# A nanobody against a probable iron-sulfur-dependent repressor

The starting design was a nanobody modelled against a probable [Fe-S]-dependent transcriptional repressor from *Candidatus* Hamiltonella defensa. All structures and binding effects described here were computed, and none was measured.

Target sequence, possibly a single domain: MTDLFKIRNAIELNGMMDADQLSRLLHTPLPFMEAMLSQLTIMGKIEAVEEEQAGCNSRYCKSCSHNPGCHKRYYKMSGVLK

Starting nanobody: QVQLVESGGGSVQAGGSLRLSCAASGNTSGIFLMGWFRQGPGKEREGVASILIDAGKPYYTDSVKGRFTISQDNAKNTIYLQMNSLKPEDTAMYFCAGISLLDDDGVESWMEFYWGRGTQVTVSS

A model of the two together, with the target as the first chain:
């Protein structure tokens, strides 16, 4: 299991990362990693960035805003943290 | 010191339901995250669901989405796991976990993990 400090350091060292990458890197189950990332975001230590996945603007994916598979949430170090 | 006590385990038929409870006691003021792990026979422990105590926001592993619901009461010292549409592969010892912030000087945040002793869930086909 990891620590909030270790999660923040992994993002700092590796740049922008998603929850699946951090879960595997830090051996922390995804539902707990997602919760910890949300906590770090609330604390202002990291920033969430939503990126639209390729192909989500096609006519076959008209509900991309409602489909989690069409959005990828990444986390980066906060630009306002000082 | 924090103590976590699980309850609500038992045996049910496939398709049945159970509700697990986890009560936290002791110095609980620093707990920000609680959740459930499970360990099936001959398997590694896996995370099932978690909930941010302040926000009440839940998170789930994919295999239980739509079947399990994690929740908390107004006191935020007890969480629940409502398990519906149970399958034999859900058979496991279910452990409550609590995570507290120990030190927050604005630069580093340290966590401490607390574990319950577990409650058995057995789902027969």
């Amino acid at each position: 299991m990891t620590d909030l400090f270790k999660i923040r350091n992994a993002i700092e060292l590796n740049g922008m990362m998603d929850a699946d990458q951090l879960s595997r890197l830090l051996h922390t189950p995804l539902p707990f990693m997602e919760a910890m990332l949300s906590q770090l975001t609330i604390m202002g230590k990291i920033e969430a960035v939503e990126e639209e996945q390729a192909g989500c603007n096609s006519r076959y994916c008209k509900s991309c805003s409602h489909n989690p598979g069409c959005h990828k949430r990444y986390y980066k170090m906060s630009g306002v943290l000082k | 010191q924090v103590q976590l006590v699980e309850s609500g385990g038992g045996s049910v038929q496939a398709g049945g339901s159970l509700r697990l409870s986890c009560a936290a006691s002791g110095n609980t003021s620093g707990i920000f995250l609680m959740g459930w792990f499970r360990q099936g026979p001959g398997k590694e422990r896996e995370g099932v669901a978690s909930i941010l105590i302040d926000a009440g926001k839940p998170y789930y592993t994919d295999s239980v989405k739509g079947r399990f619901t994690i929740s908390q009461d107004n006191a935020k010292n007890t969480i629940y796991l409502q398990m519906n549409s149970l399958k034999p592969e859900d058979t496991a010892m279910y452990f409550c976990a609590g995570i507290s912030l120990l030190d927050d000087d604005g630069v580093e945040s340290w966590m401490e993990f607390y574990w319950g002793r577990g409650t058995q869930v057995t789902v027969s086909s």

Numbering runs sequentially along each chain, without an antibody scheme, and residues are the binder's unless assigned to the target.

The nanobody sat against a largely nonpolar helical surface. Leu33 in CDR1 met target Phe32, Ala35 and Met36, while the binder's own Phe32 touched target Leu4 and Gln39. Ser50, Leu52 and Tyr59 in CDR2 covered the stretch from target Pro31 to Ser38, flanked by framework residues Phe37 and Thr61. CDR3 lay along the target's N-terminus through Glu108, Ser109, Met111 and Phe113.

## 1. p.Tyr59Gly and p.Ser109Trp

Upon p.Tyr59Gly and p.Ser109Trp, the complex was predicted to form far less readily. Tyr59 had lain against target Pro31, Glu34 and Ala35 and hydrogen-bonded to target Ser38, whereas glycine only grazed the proline. Trp109 traded serine's contact with target Leu4 for target Arg8, Leu40, Lys45, Ile46 and Met77, and the binder shifted. Either the lost ring or the added bulk could have been responsible.

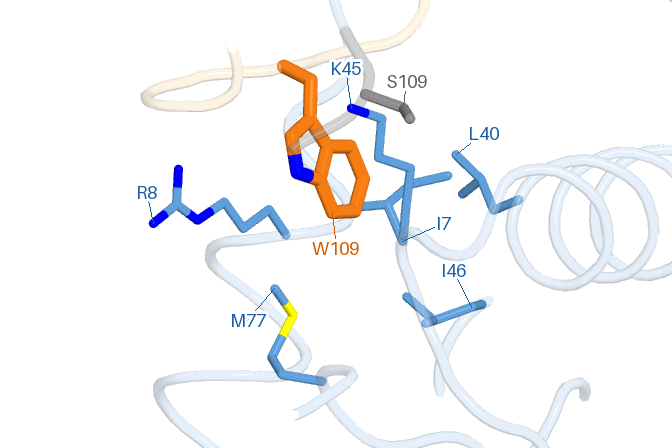
p.Ser109Trp near target Arg8, Leu40 and Lys45, with the old binder laid onto the new pose, the old side chain gray, the new one orange and target residues blue. Here and below, any dashes link polar atoms that lie close in one sampled model; some don't hold up in repeat predictions, and the text doesn't count them.

## 2. p.Leu101Trp and p.Ser109Val

On this prediction, p.Leu101Trp with p.Ser109Val would make binding much weaker. In CDR3, Trp101 settled against target Gln39 and Met43, where leucine had made little contact, and Val109 reached target Lys45 as well as Leu4. However, binder Phe32 lost target Leu4 and Leu33 lost target Met36, so the new contacts may have come at the expense of the existing fit.

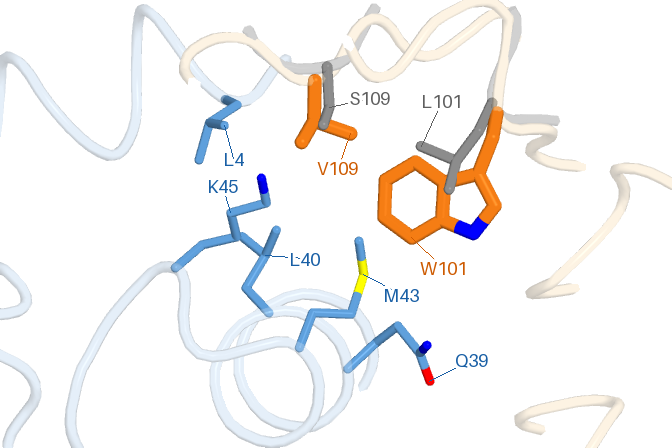
p.Ser109Val and p.Leu101Trp with target Leu4, Gln39, Met43 and Lys45.

## 3. p.Leu33Ala

Once p.Leu33Ala was introduced, the modelled interaction weakened. Leucine had spanned target Phe32, Ala35 and Met36, but alanine only brushed Ala35. A methyl group was probably too short to cover this hydrophobic patch.

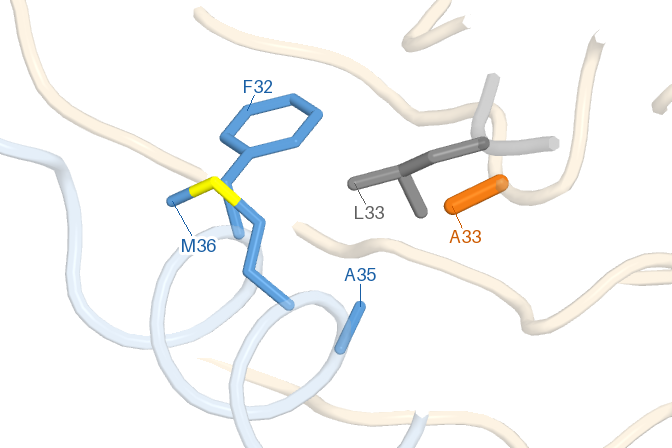
p.Leu33Ala beside target Phe32, Ala35 and Met36.

## 4. p.Tyr59His

With p.Tyr59His, the computed complex formed less readily. Histidine still met target Pro31, Glu34 and Ala35 but made no hydrogen bond to target Ser38. The smaller, more polar ring may have covered this face of the helix less well. The starting sequence remained the working design.

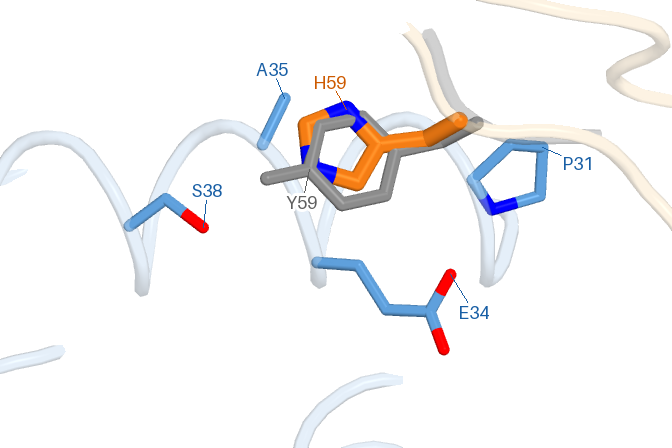
p.Tyr59His with target Pro31, Glu34, Ala35 and Ser38.

## 5. p.Ser109Glu and p.Phe113Trp

Together, p.Ser109Glu and p.Phe113Trp were predicted to make binding stronger, and both were carried into the working design. Where serine had simply touched target Leu4, Glu109 lay against target Leu4, Phe5 and Arg8, made backbone hydrogen bonds with Leu4 and Phe5, and formed salt bridges with target Arg8 and Lys45.

Trp113 kept phenylalanine's contacts with target Met1 and Met36, added target Phe32 and hydrogen-bonded to the backbone of target Thr2. Framework Trp115 also reached target Met1. An acid suits those basic neighbours, and an indole offers both nonpolar surface and a hydrogen-bond donor, but neither change was tested alone.

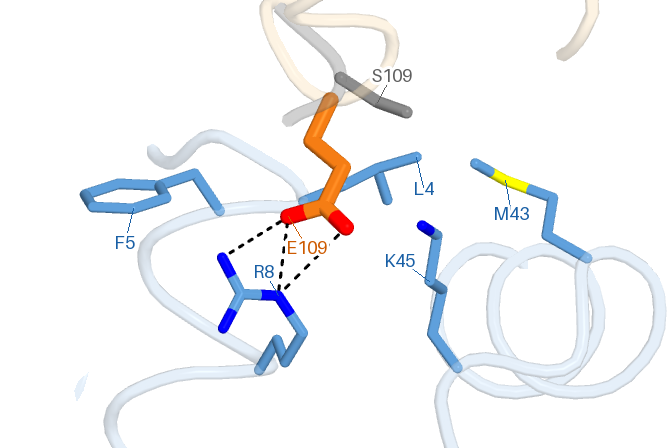
p.Ser109Glu among target Leu4, Phe5, Arg8 and Lys45.

## 6. p.Ser50Pro and p.Tyr59Ile

After p.Ser50Pro and p.Tyr59Ile, the predicted interaction weakened sharply. Ser50 had hydrogen-bonded to the backbone of target Pro31. Proline, which has no donor, made only nonpolar contact with target Pro31, Phe32 and Ala35. Ile59 kept tyrosine's neighbours without bonding to target Ser38, and Leu33 and Ile99 both lost target Phe32. The blame could not be divided between the changes.

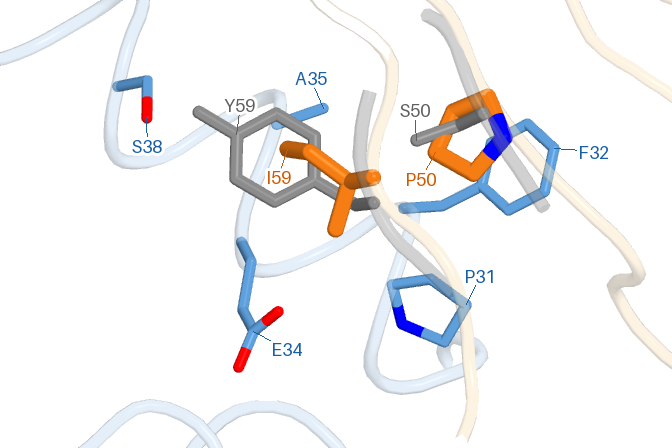
p.Tyr59Ile and p.Ser50Pro along target Pro31, Phe32, Ala35 and Ser38.

## 7. p.Leu52Ile

Upon p.Leu52Ile, the modelled complex formed far less readily. Both isomers touched target Ala35, so the local contact did not explain the size of the effect. Leu33 lost target Phe32 and Met36, and binder Phe32 lost target Leu4, hinting that branching closer to the backbone disturbed neighbouring CDR1.

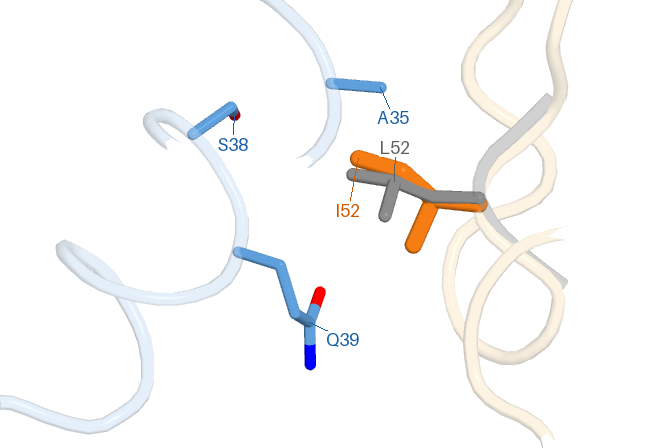
p.Leu52Ile near target Ala35, Ser38 and Gln39.

## 8. p.Leu33Ile

By prediction, p.Leu33Ile would leave binding about the same. Isoleucine covered target Phe32, Ala35 and Met36 as leucine had, although Leu52 slipped off target Ala35. Taken with the alanine result, this suggested that hydrophobic bulk mattered more here than branching. The working design kept leucine.

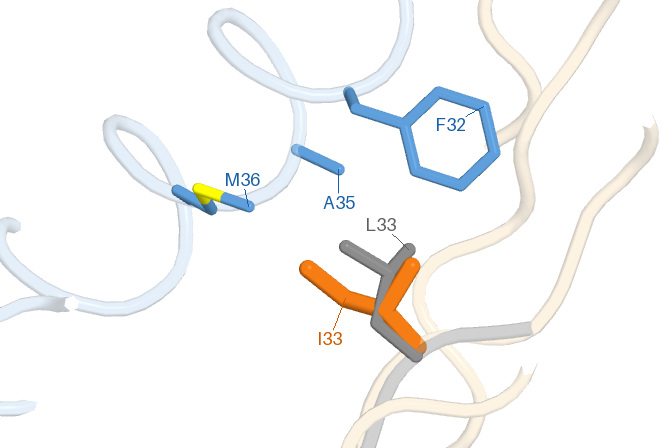
p.Leu33Ile beside target Phe32, Ala35 and Met36.

## 9. p.Ser50Trp and p.Trp113Val

Once p.Ser50Trp and p.Trp113Val were in place, the computed interaction weakened greatly. Trp50 touched target Pro29 and Phe32 but lacked serine's hydrogen bond. Val113 gave up target Met1, Thr2, Phe32 and Met36, meeting target Phe5 instead as the binder moved. Crowding at one site and a gap at the other could each have contributed.

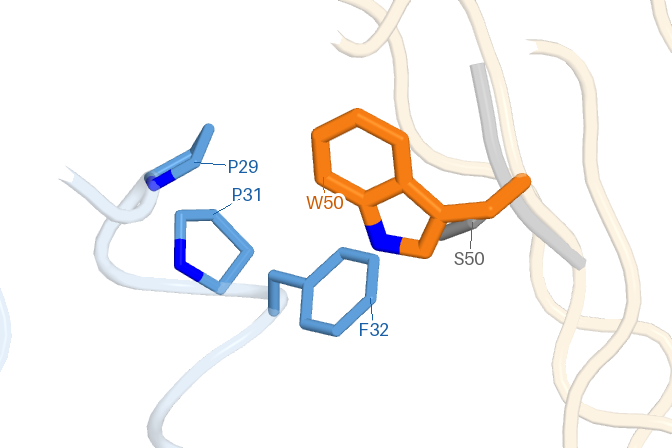
p.Ser50Trp near target Pro29, Pro31 and Phe32, with the old binder laid onto the new pose.

## 10. p.Asp54Arg

With p.Asp54Arg, the complex was expected to form about as readily, and the change was not kept. Neither side chain at this CDR2 position made lasting contact with the target, which probably explains why reversing the charge mattered little. Tyr59 lost its hydrogen bond to target Ser38 without evident cost, so that bond may not have been tyrosine's main contribution.

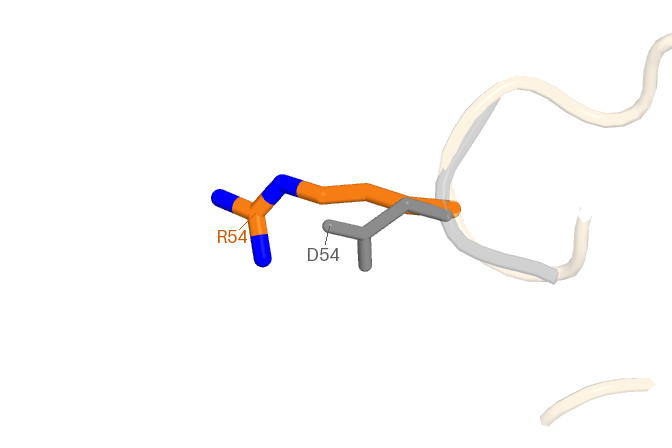
p.Asp54Arg, with no target residue close enough to be drawn.

## 11. p.Ser50Lys and p.Glu109Lys

On this prediction, p.Ser50Lys with p.Glu109Lys would make binding far weaker. The variant could not be placed reliably, so its contacts were unknown. In the earlier arrangement, Lys109 would have faced the like charges of target Arg8 and Lys45, while Lys50 would have brought a long, charged chain up to target Pro31 and Phe32. Both were plausible liabilities.

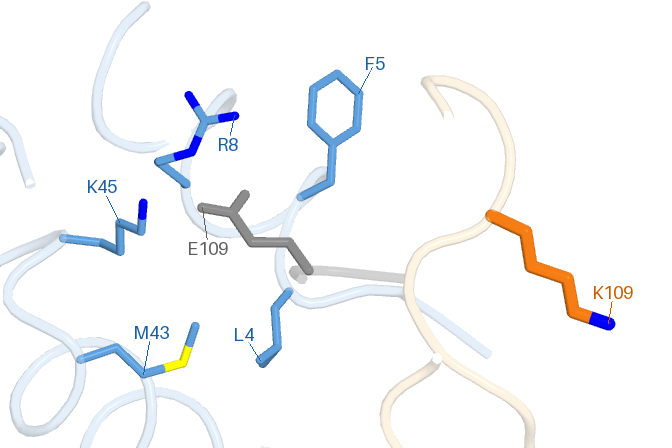
p.Glu109Lys near target Arg8 and Lys45, with the variant laid onto the earlier design's pose.

## 12. p.Leu33Phe and p.Glu109Asp

After p.Leu33Phe and p.Glu109Asp, the modelled interaction was much weaker. Again, no trustworthy arrangement emerged. Aspartate retained the charge but may have been too short to bridge target Arg8 and Lys45, or phenylalanine may have overfilled leucine's place against target Phe32, Ala35 and Met36.

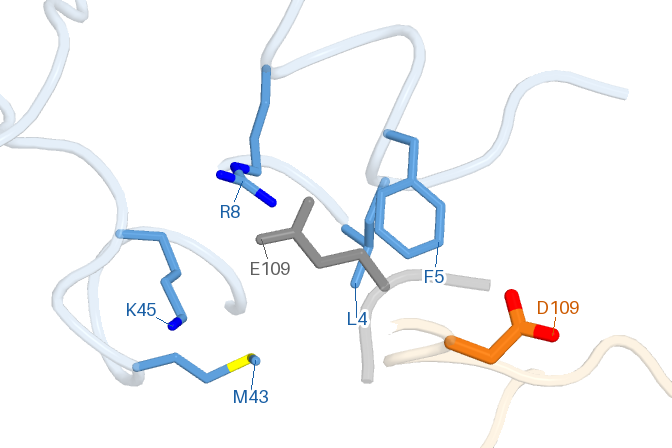
p.Glu109Asp with target Leu4, Phe5, Arg8 and Lys45.

## 13. p.Ser50Arg and p.Tyr59Glu

Upon p.Ser50Arg and p.Tyr59Glu, the predicted complex formed far less readily. Arg50 preserved the hydrogen bond to the backbone of target Pro31, but Glu59 touched only that proline, losing target Glu34, Ala35 and Ser38. The binder shifted, and Phe37 came away from target Met1. Arginine's bulk, or an acid placed near target Glu34, might have displaced it.

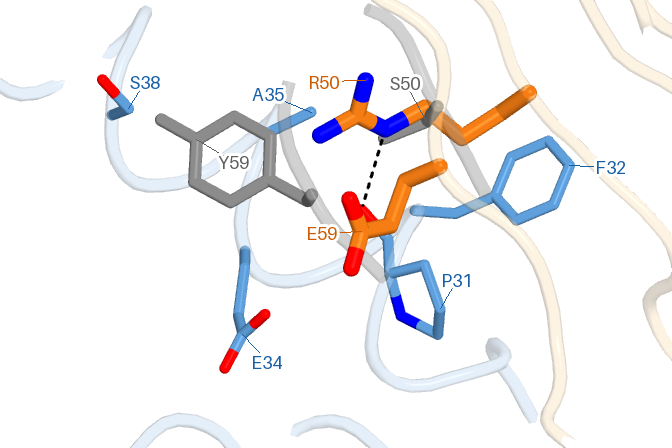
p.Ser50Arg and p.Tyr59Glu with target Pro31, Phe32, Glu34 and Ala35.

## 14. p.Tyr59Met

As modelled, p.Tyr59Met would make binding weaker. Like histidine, methionine retained target Pro31, Glu34 and Ala35 without bonding to target Ser38. Since that bond had seemed dispensable in step 10, tyrosine's broad, rigid ring was perhaps the greater loss.

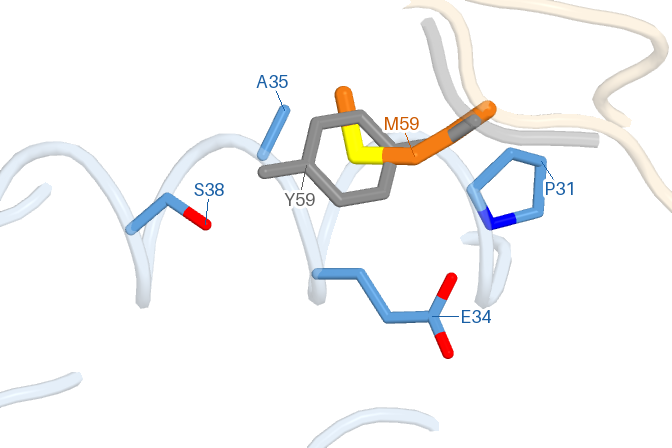
p.Tyr59Met with target Pro31, Glu34, Ala35 and Ser38.

## 15. p.Met111Asp

Once p.Met111Asp was introduced, the predicted interaction strengthened, and the change joined the working design. Methionine had touched target Asp3, Leu4 and Met36. Aspartate gave up Met36 but hydrogen-bonded to the backbone of target Leu4, despite the like charge of target Asp3 nearby. A short polar side chain may suit the exposed backbone where this helix begins.

Elsewhere, Ile99 picked up target Met36 and the Val107 backbone bonded to target Lys45. Leu33 lost target Phe32 and Met36, and Tyr59 lost its hydrogen bond, so those losses were not decisive in themselves.

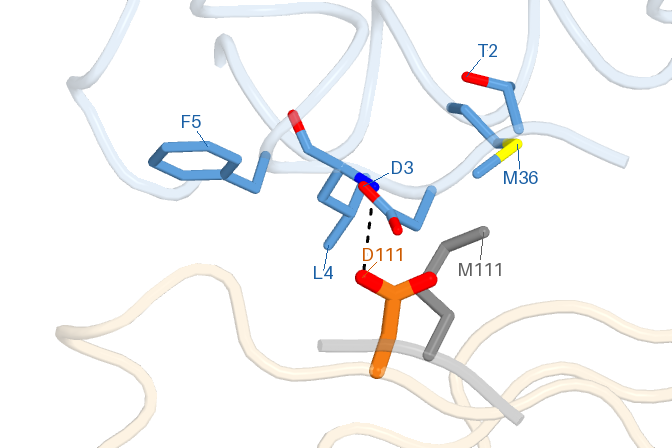
p.Met111Asp beside target Asp3, Leu4 and Met36.

## 16. p.Asp111Thr

With p.Asp111Thr, the computed complex formed about as readily, and the working design kept aspartate. Threonine touched target Leu4 without the hydrogen bond, but also without the charge next to target Asp3, while Leu33 and Ile99 regained target Phe32. These effects may have cancelled, suggesting that small size mattered more than charge.

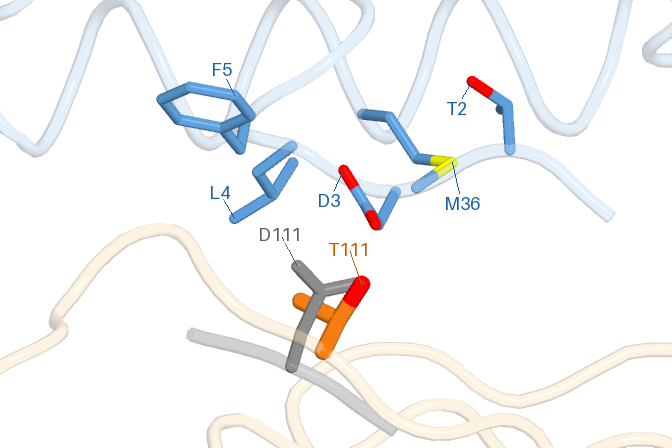
p.Asp111Thr beside target Asp3 and Leu4.

## 17. p.Asp111Tyr

On this prediction, p.Asp111Tyr would make binding much weaker, and it was not kept. Tyrosine left target Leu4 to lie against target Thr2 and Asp3, hydrogen-bonding to their backbone. Val107 and Glu109 both lost target Lys45. The ring was probably too large for CDR3 to stay seated as before.

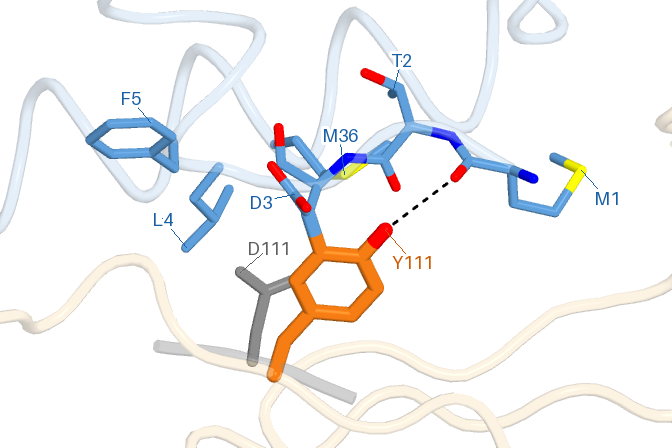
p.Asp111Tyr with target Thr2, Asp3 and Leu4.

## What the predictions favor

The best design came from step 15 and carried p.Ser109Glu, p.Met111Asp and p.Phe113Trp. Its interface was modelled with confidence, and its predicted binding was far stronger than at the start.

Final nanobody: QVQLVESGGGSVQAGGSLRLSCAASGNTSGIFLMGWFRQGPGKEREGVASILIDAGKPYYTDSVKGRFTISQDNAKNTIYLQMNSLKPEDTAMYFCAGISLLDDDGVEEWDEWYWGRGTQVTVSS

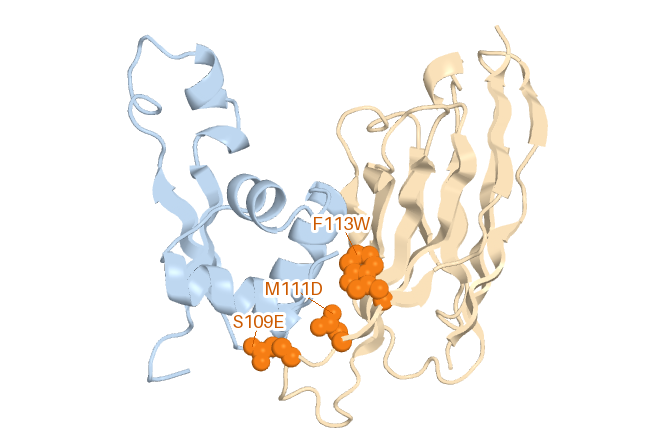
The final complex, with the target pale blue, the binder pale orange and side chains that differ from the start as orange spheres.

Along the target's N-terminus, the predictions favored glutamate at binder position 109, facing target Arg8 and Lys45, together with tryptophan at 113, against target Met1, Phe32 and Met36. Position 111 did best with a short polar residue, aspartate or threonine, beside target Leu4.

Over the helix running from target Pro31, they favored leucine or isoleucine at 33, leucine at 52 and tyrosine at 59. Serine was the safest choice at 50, although its replacements all failed in company with another change. Position 54, away from the interface, tolerated a charge reversal.

The predictions argued against alanine at 33, isoleucine at 52, replacing the tyrosine at 59 and a large ring at 111. More tentatively, they disfavored bulk at 50 and a positive charge at 109. New contacts counted for little when the surrounding interface was displaced.